# Shaping a minibinder against a DUF488 domain protein

The target was a DUF488 domain-containing protein from Bdellovibrionota, and the sequence used may represent just one of its domains.

Target sequence: MLRQGSVSDLITDRVNREKGYVVITMRRYPRFVRRELRDEYLSTMSPDSKLHESWLSAKRRHHDHNGAFSRVHYENRFTVSPEGWADLERLCRLAKRKTVYLVCQCRVGDRCHREMLLMLAREIFNTPAEEPKNDYPDFKKRIPGFRRSISRQLPRSA

The binder began as a helical miniprotein of 89 residues.

Starting sequence: NAGQAVAALKERLAEILRAADEEGLSDQEQYSRFFDALKDLRRSGQMSAAQFEQALGIALRKAFPADDDPDSSARDTLRDIVAEFVRRQ

Structure prediction before any mutation:
Amino acid sequence: MLRQGSVSDLITDRVNREKGYVVITMRRYPRFVRRELRDEYLSTMSPDSKLHESWLSAKRRHHDHNGAFSRVHYENRFTVSPEGWADLERLCRLAKRKTVYLVCQCRVGDRCHREMLLMLAREIFNTPAEEPKNDYPDFKKRIPGFRRSISRQLPRSA
Amino acid sequence: NAGQAVAALKERLAEILRAADEEGLSDQEQYSRFFDALKDLRRSGQMSAAQFEQALGIALRKAFPADDDPDSSARDTLRDIVAEFVRRQ
Repeated sequence: MLRQGSVSDLITDRVNREKGYVVITMRRYPRFVRRELRDEYLSTMSPDSKLHESWLSAKRRHHDHNGAFSRVHYENRFTVSPEGWADLERLCRLAKRKTVYLVCQCRVGDRCHREMLLMLAREIFNTPAEEPKNDYPDFKKRIPGFRRSISRQLPRSA
Repeated sequence: NAGQAVAALKERLAEILRAADEEGLSDQEQYSRFFDALKDLRRSGQMSAAQFEQALGIALRKAFPADDDPDSSARDTLRDIVAEFVRRQ
């Protein structure tokens, strides 16, 4: 099953590292996180640099995490590269036999790309995944388009 | 109390920076020891739950921007974290 966590959860031992497979899914590896706290680091499922920088700038300026998410139109701009789709599919296959934690900077309960990846796992790869804490109505509308695009890129996903 | 938490955190920072100089600790090791120190201070009761959450929040906010700046050092970031924590007490 795919689950979510924050870097805060990871460094305060709230993620079950003994029984779970821990994946840090961020653009850059957080230097302050020991490598033994995670099993894998992937940047391929993270937002592109323009979106990430836009969101960080809006968040700093307004001190409003979820408001910044809306202001930069994150749900409409977030996408996954071909490499990112391959990595997500692979993690979904692993999640059928063990718990996989997707870990990023955002606290659990805040809107983030991590929750949209959980939606993609459920809707595209039919993988058991933790229910997002937030609603993503604009992103949900985009999922049929992703499904069509991916059927041409991932031949064994039939 | 606030004085106890401040004194304890300053002491732990001094220990980390001394070890960094003497043993050549990487930035990652300095950060890791700092987050371990916060957890130890919470577990020992030298920090309240509220002080721990405040210190942790300051640390995470400052450590993430430092990752985006290749010239930033763990030493300077950790000093800035502790200085902000002290100012907020």

The site on the target combined a helical stretch bearing Val7, Ser8, Ile11 and Thr12 with an arginine-rich loop running from Arg28 to Arg34. The binder faced it mainly with helices 2 and 3.

Every structure and every effect on binding described here was predicted by computer, not measured. Each variant was made from the best design so far, called the incumbent, and compared with it.

## Helices 2 and 3 against the arginine-rich loop

The first variant combined Asp27→Glu and Asp36→Asn in helix 2 with Ala63→Leu in helix 3, and its predicted binding was a large regression from the starting design. The binder's Asp27 and Asp36 had formed salt bridges with the target's Arg31 and Arg34, while Ala63 had rested against target Phe32. The variant could not be placed reliably, so no single mutation could be blamed.

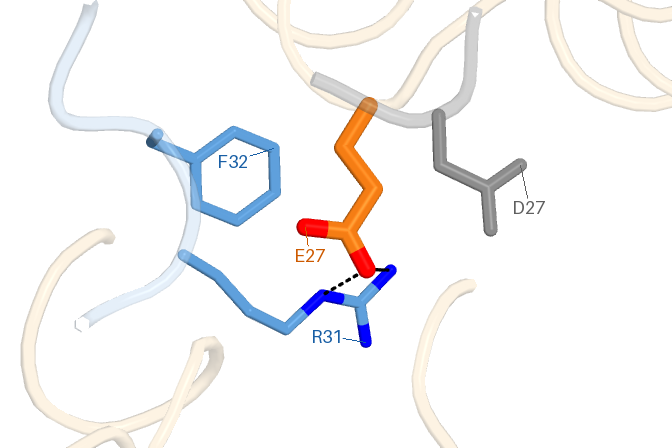
Asp27→Glu near target Arg31 and Phe32, with the old side chain in gray, the new one in orange and target residues in blue. These views use one predicted model apiece and draw its polar contacts as dashes; the text goes by what most predictions agree on, which may be fewer bonds.

In simulations of the complex, the variant with Asp27→Glu, Phe52→Gln, Ala63→Phe and Ser72→Asp was predicted to bind less favorably than the incumbent. It sat differently on the target. Glu27 kept the salt bridge to target Arg31, and Asp72, in a binder loop, reached target Arg60. However, Gln52 lost its predecessor's contact with target Thr12, and Phe63 left target Phe32 and only grazed Arg31. Weaker nonpolar packing may have outweighed the new contact.

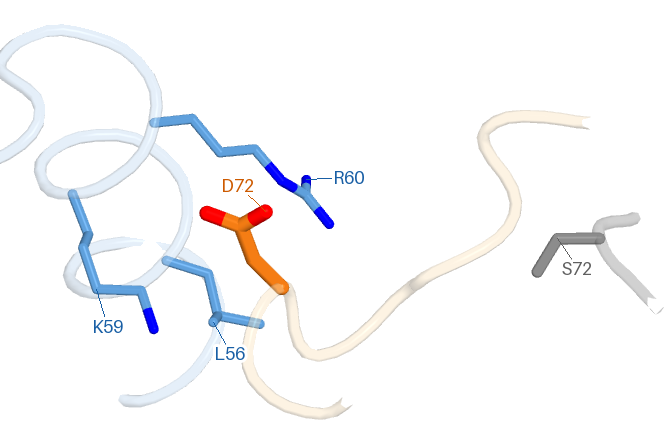
Ser72→Asp near target Leu56, Lys59 and Arg60, with the old binder laid onto the new pose.

With Leu60→Phe, Ala63→Leu and Asp67→Asn, all in helix 3, the model suggested tighter binding, and this variant became the incumbent. Phe60 retained contact with target Ser8 and Phe32 and added Ile11, while Leu63 stayed against Phe32. Asn67 gave up a salt bridge to target Arg31 but hydrogen-bonded to the backbone of both Tyr29 and Arg31. Elsewhere, binder Leu56 met target Thr12, and binder Asp36 and Arg43 lost their salt bridges. Fuller hydrophobic packing plausibly helped, though no mutation was tested alone.

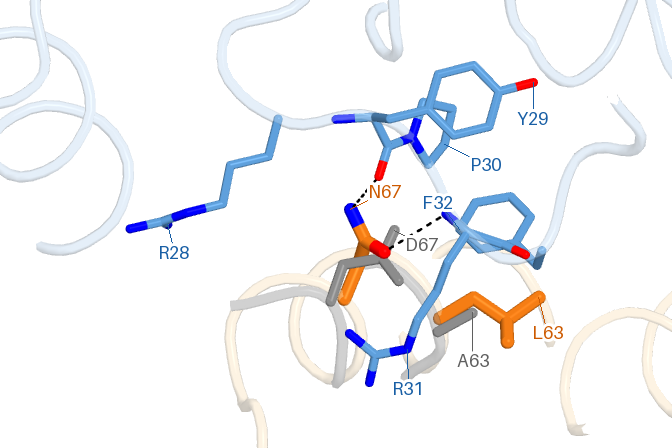
Asp67→Asn and Ala63→Leu beside the target loop from Arg28 to Phe32.

The Asn67→Phe variant's predicted binding underperformed the incumbent by a wide margin. Asn67 had lain against target Pro30 and hydrogen-bonded to the neighboring backbone, whereas the variant found no dependable placement. A bulky ring unable to make such bonds probably suited this polar spot poorly.

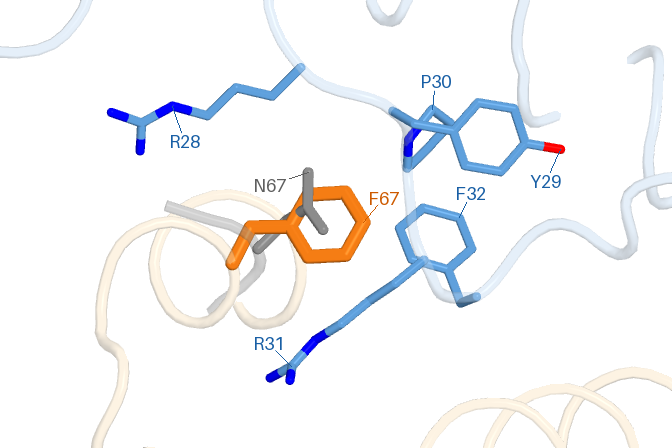
Asn67→Phe beside target Arg28, Tyr29, Pro30, Arg31 and Phe32.

## Along helix 3 and its neighbors

Given Glu53→Ile, the variant was expected to fall far short of the incumbent in binding. Glu53, in helix 3, had formed a salt bridge with target Arg14. Isoleucine made no lasting contact, and binder Leu56 also lost touch with target Thr12. The charge pair may therefore have held this end of the helix in place.

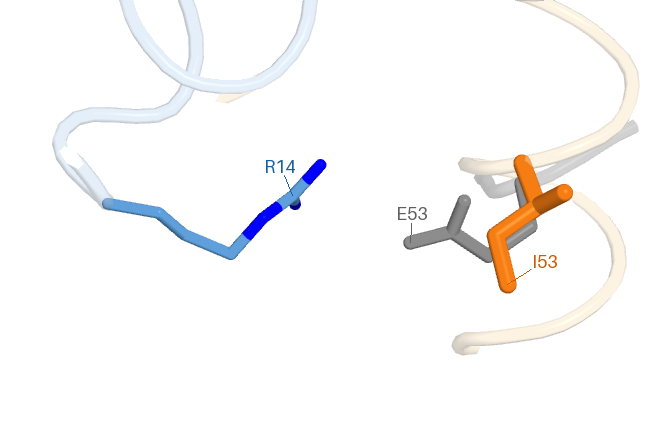
Glu53→Ile near target Arg14.

Gln4→Arg, Phe52→Tyr, Leu63→Ala and Thr77→Ile together marked a regression in predicted binding. Binder positions 4 and 77, in helices 1 and 4, had no steady target contact before or after. Tyr52 only brushed target Thr12, where phenylalanine had packed, and Ala63 still met target Phe32 but offered less surface. The binder's Asp27 and Asp36 regained salt bridges, while its Gln28 and Asp69 lost hydrogen bonds to target Arg31. Added charge pairs did not guarantee a better prediction.

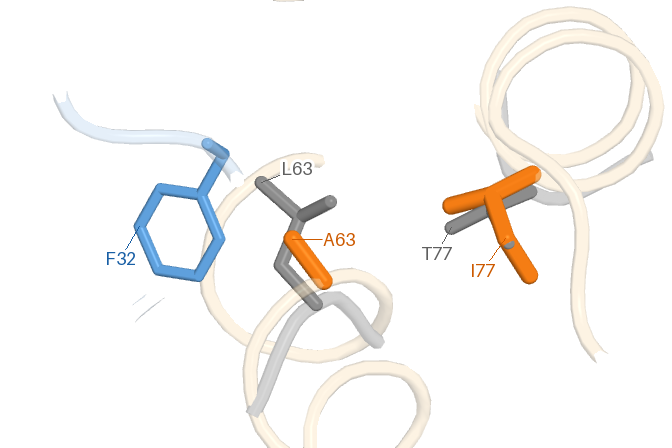
Leu63→Ala and Thr77→Ile, with target Phe32 drawn.

In simulations, the variant carrying Gln28→Tyr, Asn67→Lys and Asp68→Leu was computed to bind far less favorably than the incumbent. Gln28 and Asn67 had hydrogen-bonded to the target loop's backbone, and Asp68 had paired with target Arg28. No trustworthy arrangement emerged. Removing an acid and adding a lysine beside several arginines was a plausible cause, though the tyrosine may also have contributed.

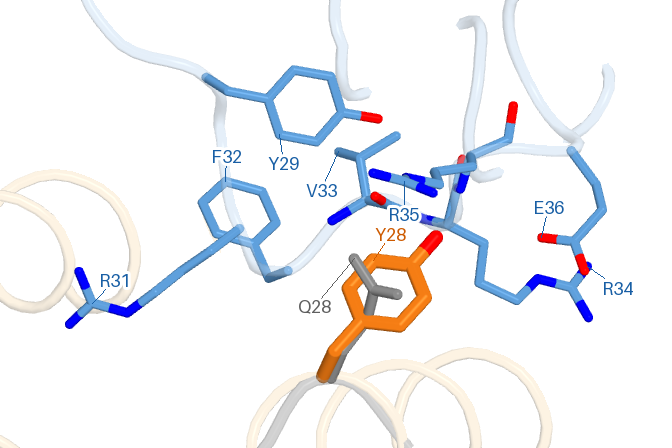
Gln28→Tyr near target Arg31, Phe32, Val33 and Arg34, with the variant laid onto the earlier design's pose.

With Phe52→Ser, Leu63→Gln and Asp68→Phe, the binder appeared in the model to bind much less tightly. Two nonpolar side chains that had met target Thr12 and Phe32 became polar, and the acid facing target Arg28 became aromatic. The docking was too uncertain to show what the replacements did.

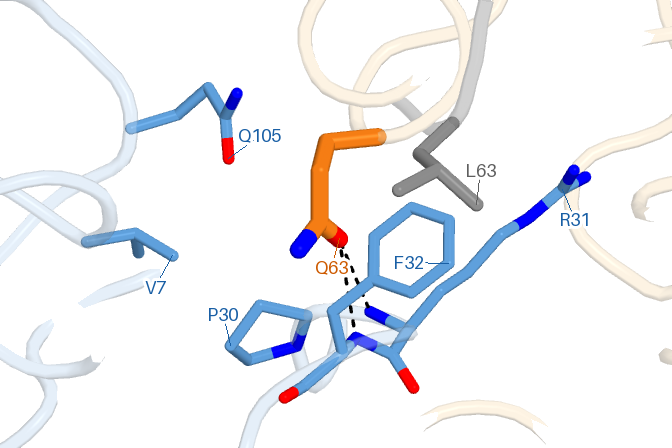
Leu63→Gln near target Val7, Pro30, Arg31, Phe32 and Gln105.

## The end of helix 3

With Asp68→Phe alone, predicted binding greatly underperformed the incumbent. The salt bridge to target Arg28 disappeared, the new ring leaned on target Arg31, and the binder shifted. Its Phe64 left target Val7 and Met26 for Trp55, and its Phe52 left target Thr12. Despite some new contacts elsewhere, this suggested that Asp68 helped set the binder's position.

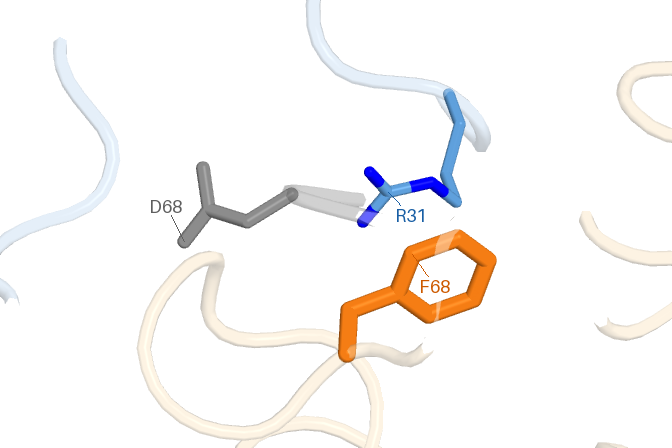
Asp68→Phe near target Arg31, with the old binder laid onto the new pose.

Given Pro65→Glu, Asn67→Glu, Asp76→Glu and Arg88→Gln, the variant was expected to surpass the incumbent in binding, and it took over that role. Only Glu67 steadily touched the target. It kept the Pro30 contact and the hydrogen bond to the Arg31 backbone, and traded the bond to Tyr29 for a salt bridge with Arg31. Binder Ser32 and Phe52 lost packing contacts. The salt bridge was the likeliest benefit, but removing a helical proline or making the binder more negative could also have mattered.

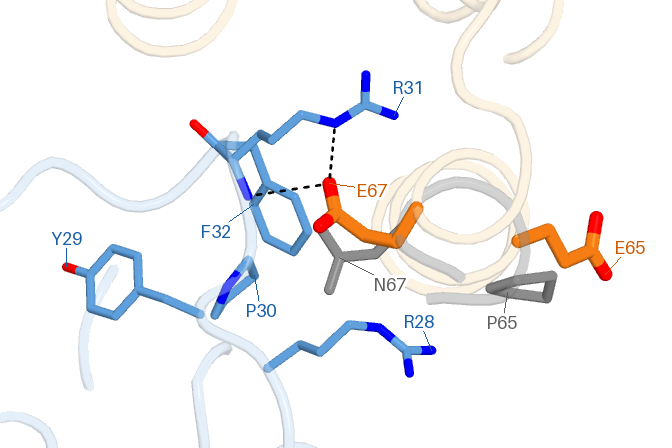
Asn67→Glu and Pro65→Glu beside the target loop from Arg28 to Phe32.

Phe52→Glu, Glu67→Lys and Asp69→Asn brought a steep regression in predicted binding. Lys67 lost the glutamate's hold on target Pro30 and Arg31 and merely skimmed Gln105, consistent with repulsion from the positive loop. Glu52 made no stable contact, and Asn69, like the aspartate before it, only grazed target Arg31. The salt bridge between binder Glu53 and target Arg14 also broke.

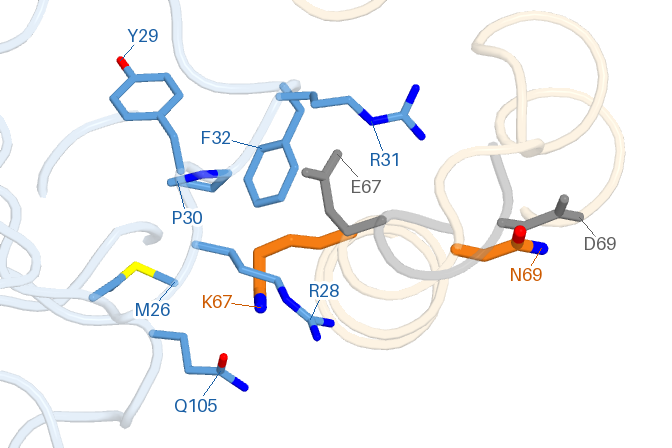
Glu67→Lys and Asp69→Asn near target Arg28, Pro30, Arg31 and Gln105.

The variant with Phe35→Ser, Ala66→Trp and Asp68→Gln was predicted to bind far less favorably than the incumbent. Phe35, in helix 2, had lain against target Ile11 and Phe32. Ala66 had made a backbone hydrogen bond with target Arg31, and Asp68 had paired with target Arg28 and Arg60. With no reliable model of the complex, lost packing, added bulk and lost charge could not be told apart.

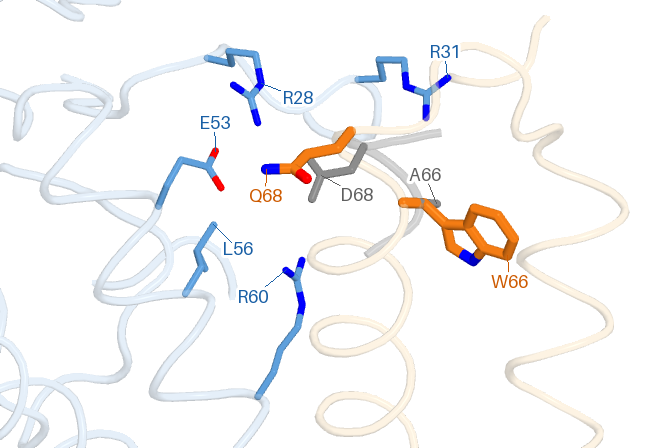
Asp68→Gln and Ala66→Trp near target Arg28, Arg31 and Arg60, with the variant laid onto the earlier design's pose.

## Around the target's Phe32

With Gln28→Met, the computed complex pointed to tighter binding, making this variant the incumbent. Gln28, in helix 2, had hydrogen-bonded to the backbone of target Arg31 and Val33 and touched Arg34. Methionine instead lay along target Phe32, Val33 and Arg34. Its flexible, nonpolar side chain apparently gained more from packing than it lost in hydrogen bonds.

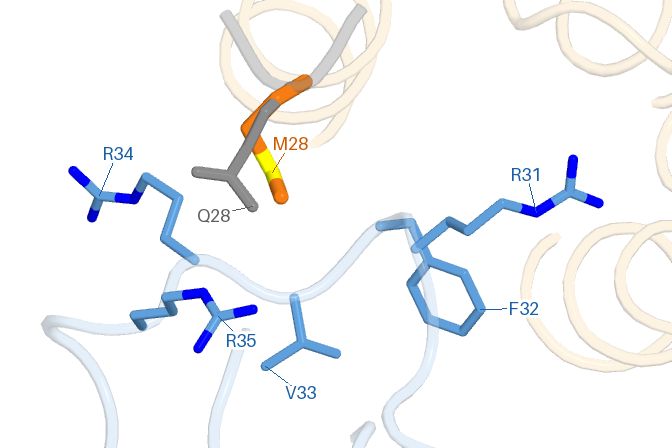
Gln28→Met beside target Arg31, Phe32, Val33, Arg34 and Arg35.

The Glu67→Gln variant's predicted binding underperformed the incumbent. Gln67 hydrogen-bonded to the backbone of target Tyr29 and Arg31 and still touched Pro30, but it lost the salt bridge and the packing against Arg31 and Phe32. Because the two side chains are nearly the same size, the result suggested that the charge itself was useful here.

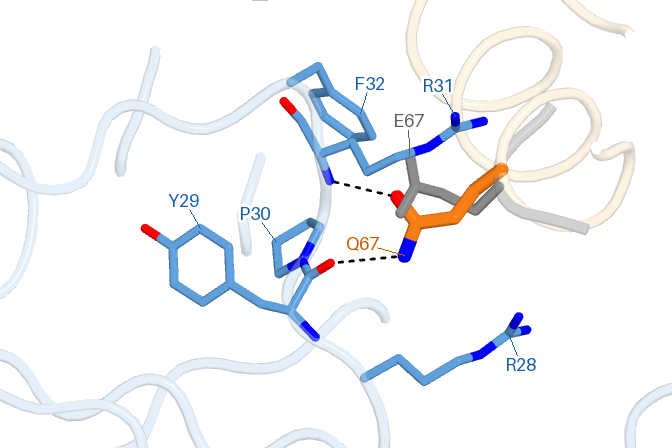
Glu67→Gln beside target Arg28, Tyr29, Pro30, Arg31 and Phe32.

Given Phe64→Leu, the variant was expected to fall far short of the incumbent in binding. Phe64, in helix 3, had nestled among target Val7, Met26, Pro30, Phe32 and Gln105. Leucine reached only Phe32 and Gln105, so it was probably too small to fill the pocket.

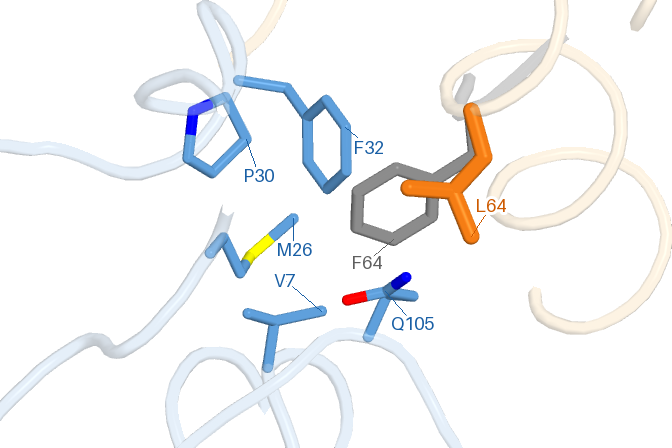
Phe64→Leu among target Val7, Met26, Pro30, Phe32 and Gln105.

## What this target wants from a binder

The best design overall carried Gln28→Met, Leu60→Phe, Ala63→Leu, Pro65→Glu, Asp67→Glu, Asp76→Glu and Arg88→Gln. Its interface was modelled with confidence, and its predicted binding was far better than the starting design's.

Final sequence: NAGQAVAALKERLAEILRAADEEGLSDMEQYSRFFDALKDLRRSGQMSAAQFEQALGIAFRKLFEAEDDPDSSARETLRDIVAEFVRQQ

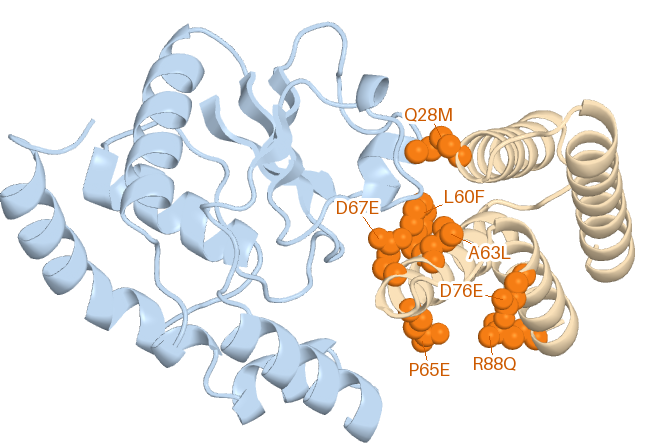
The final complex, with the target in pale blue, the binder in pale orange and side chains that differ from the start as orange spheres.

The predictions favored a hydrophobic cluster around the target's Phe32, formed by binder Met28, Tyr31, Phe35, Phe60, Leu63 and Phe64. Single mutations supported methionine over glutamine at position 28 and phenylalanine over leucine at 64. Phe60 and Leu63 were supported only in combination.

Around that cluster, the predictions favored acids facing the target's arginines: binder Glu53 with Arg14, Glu67 with Arg31 and Asp68 with Arg28. Glu67 combined its charge with a hydrogen bond to the target's backbone. The predictions argued against hydrophobic replacements at these positions, against shrinking Phe64 and, from combined mutations only, against lysine at position 67.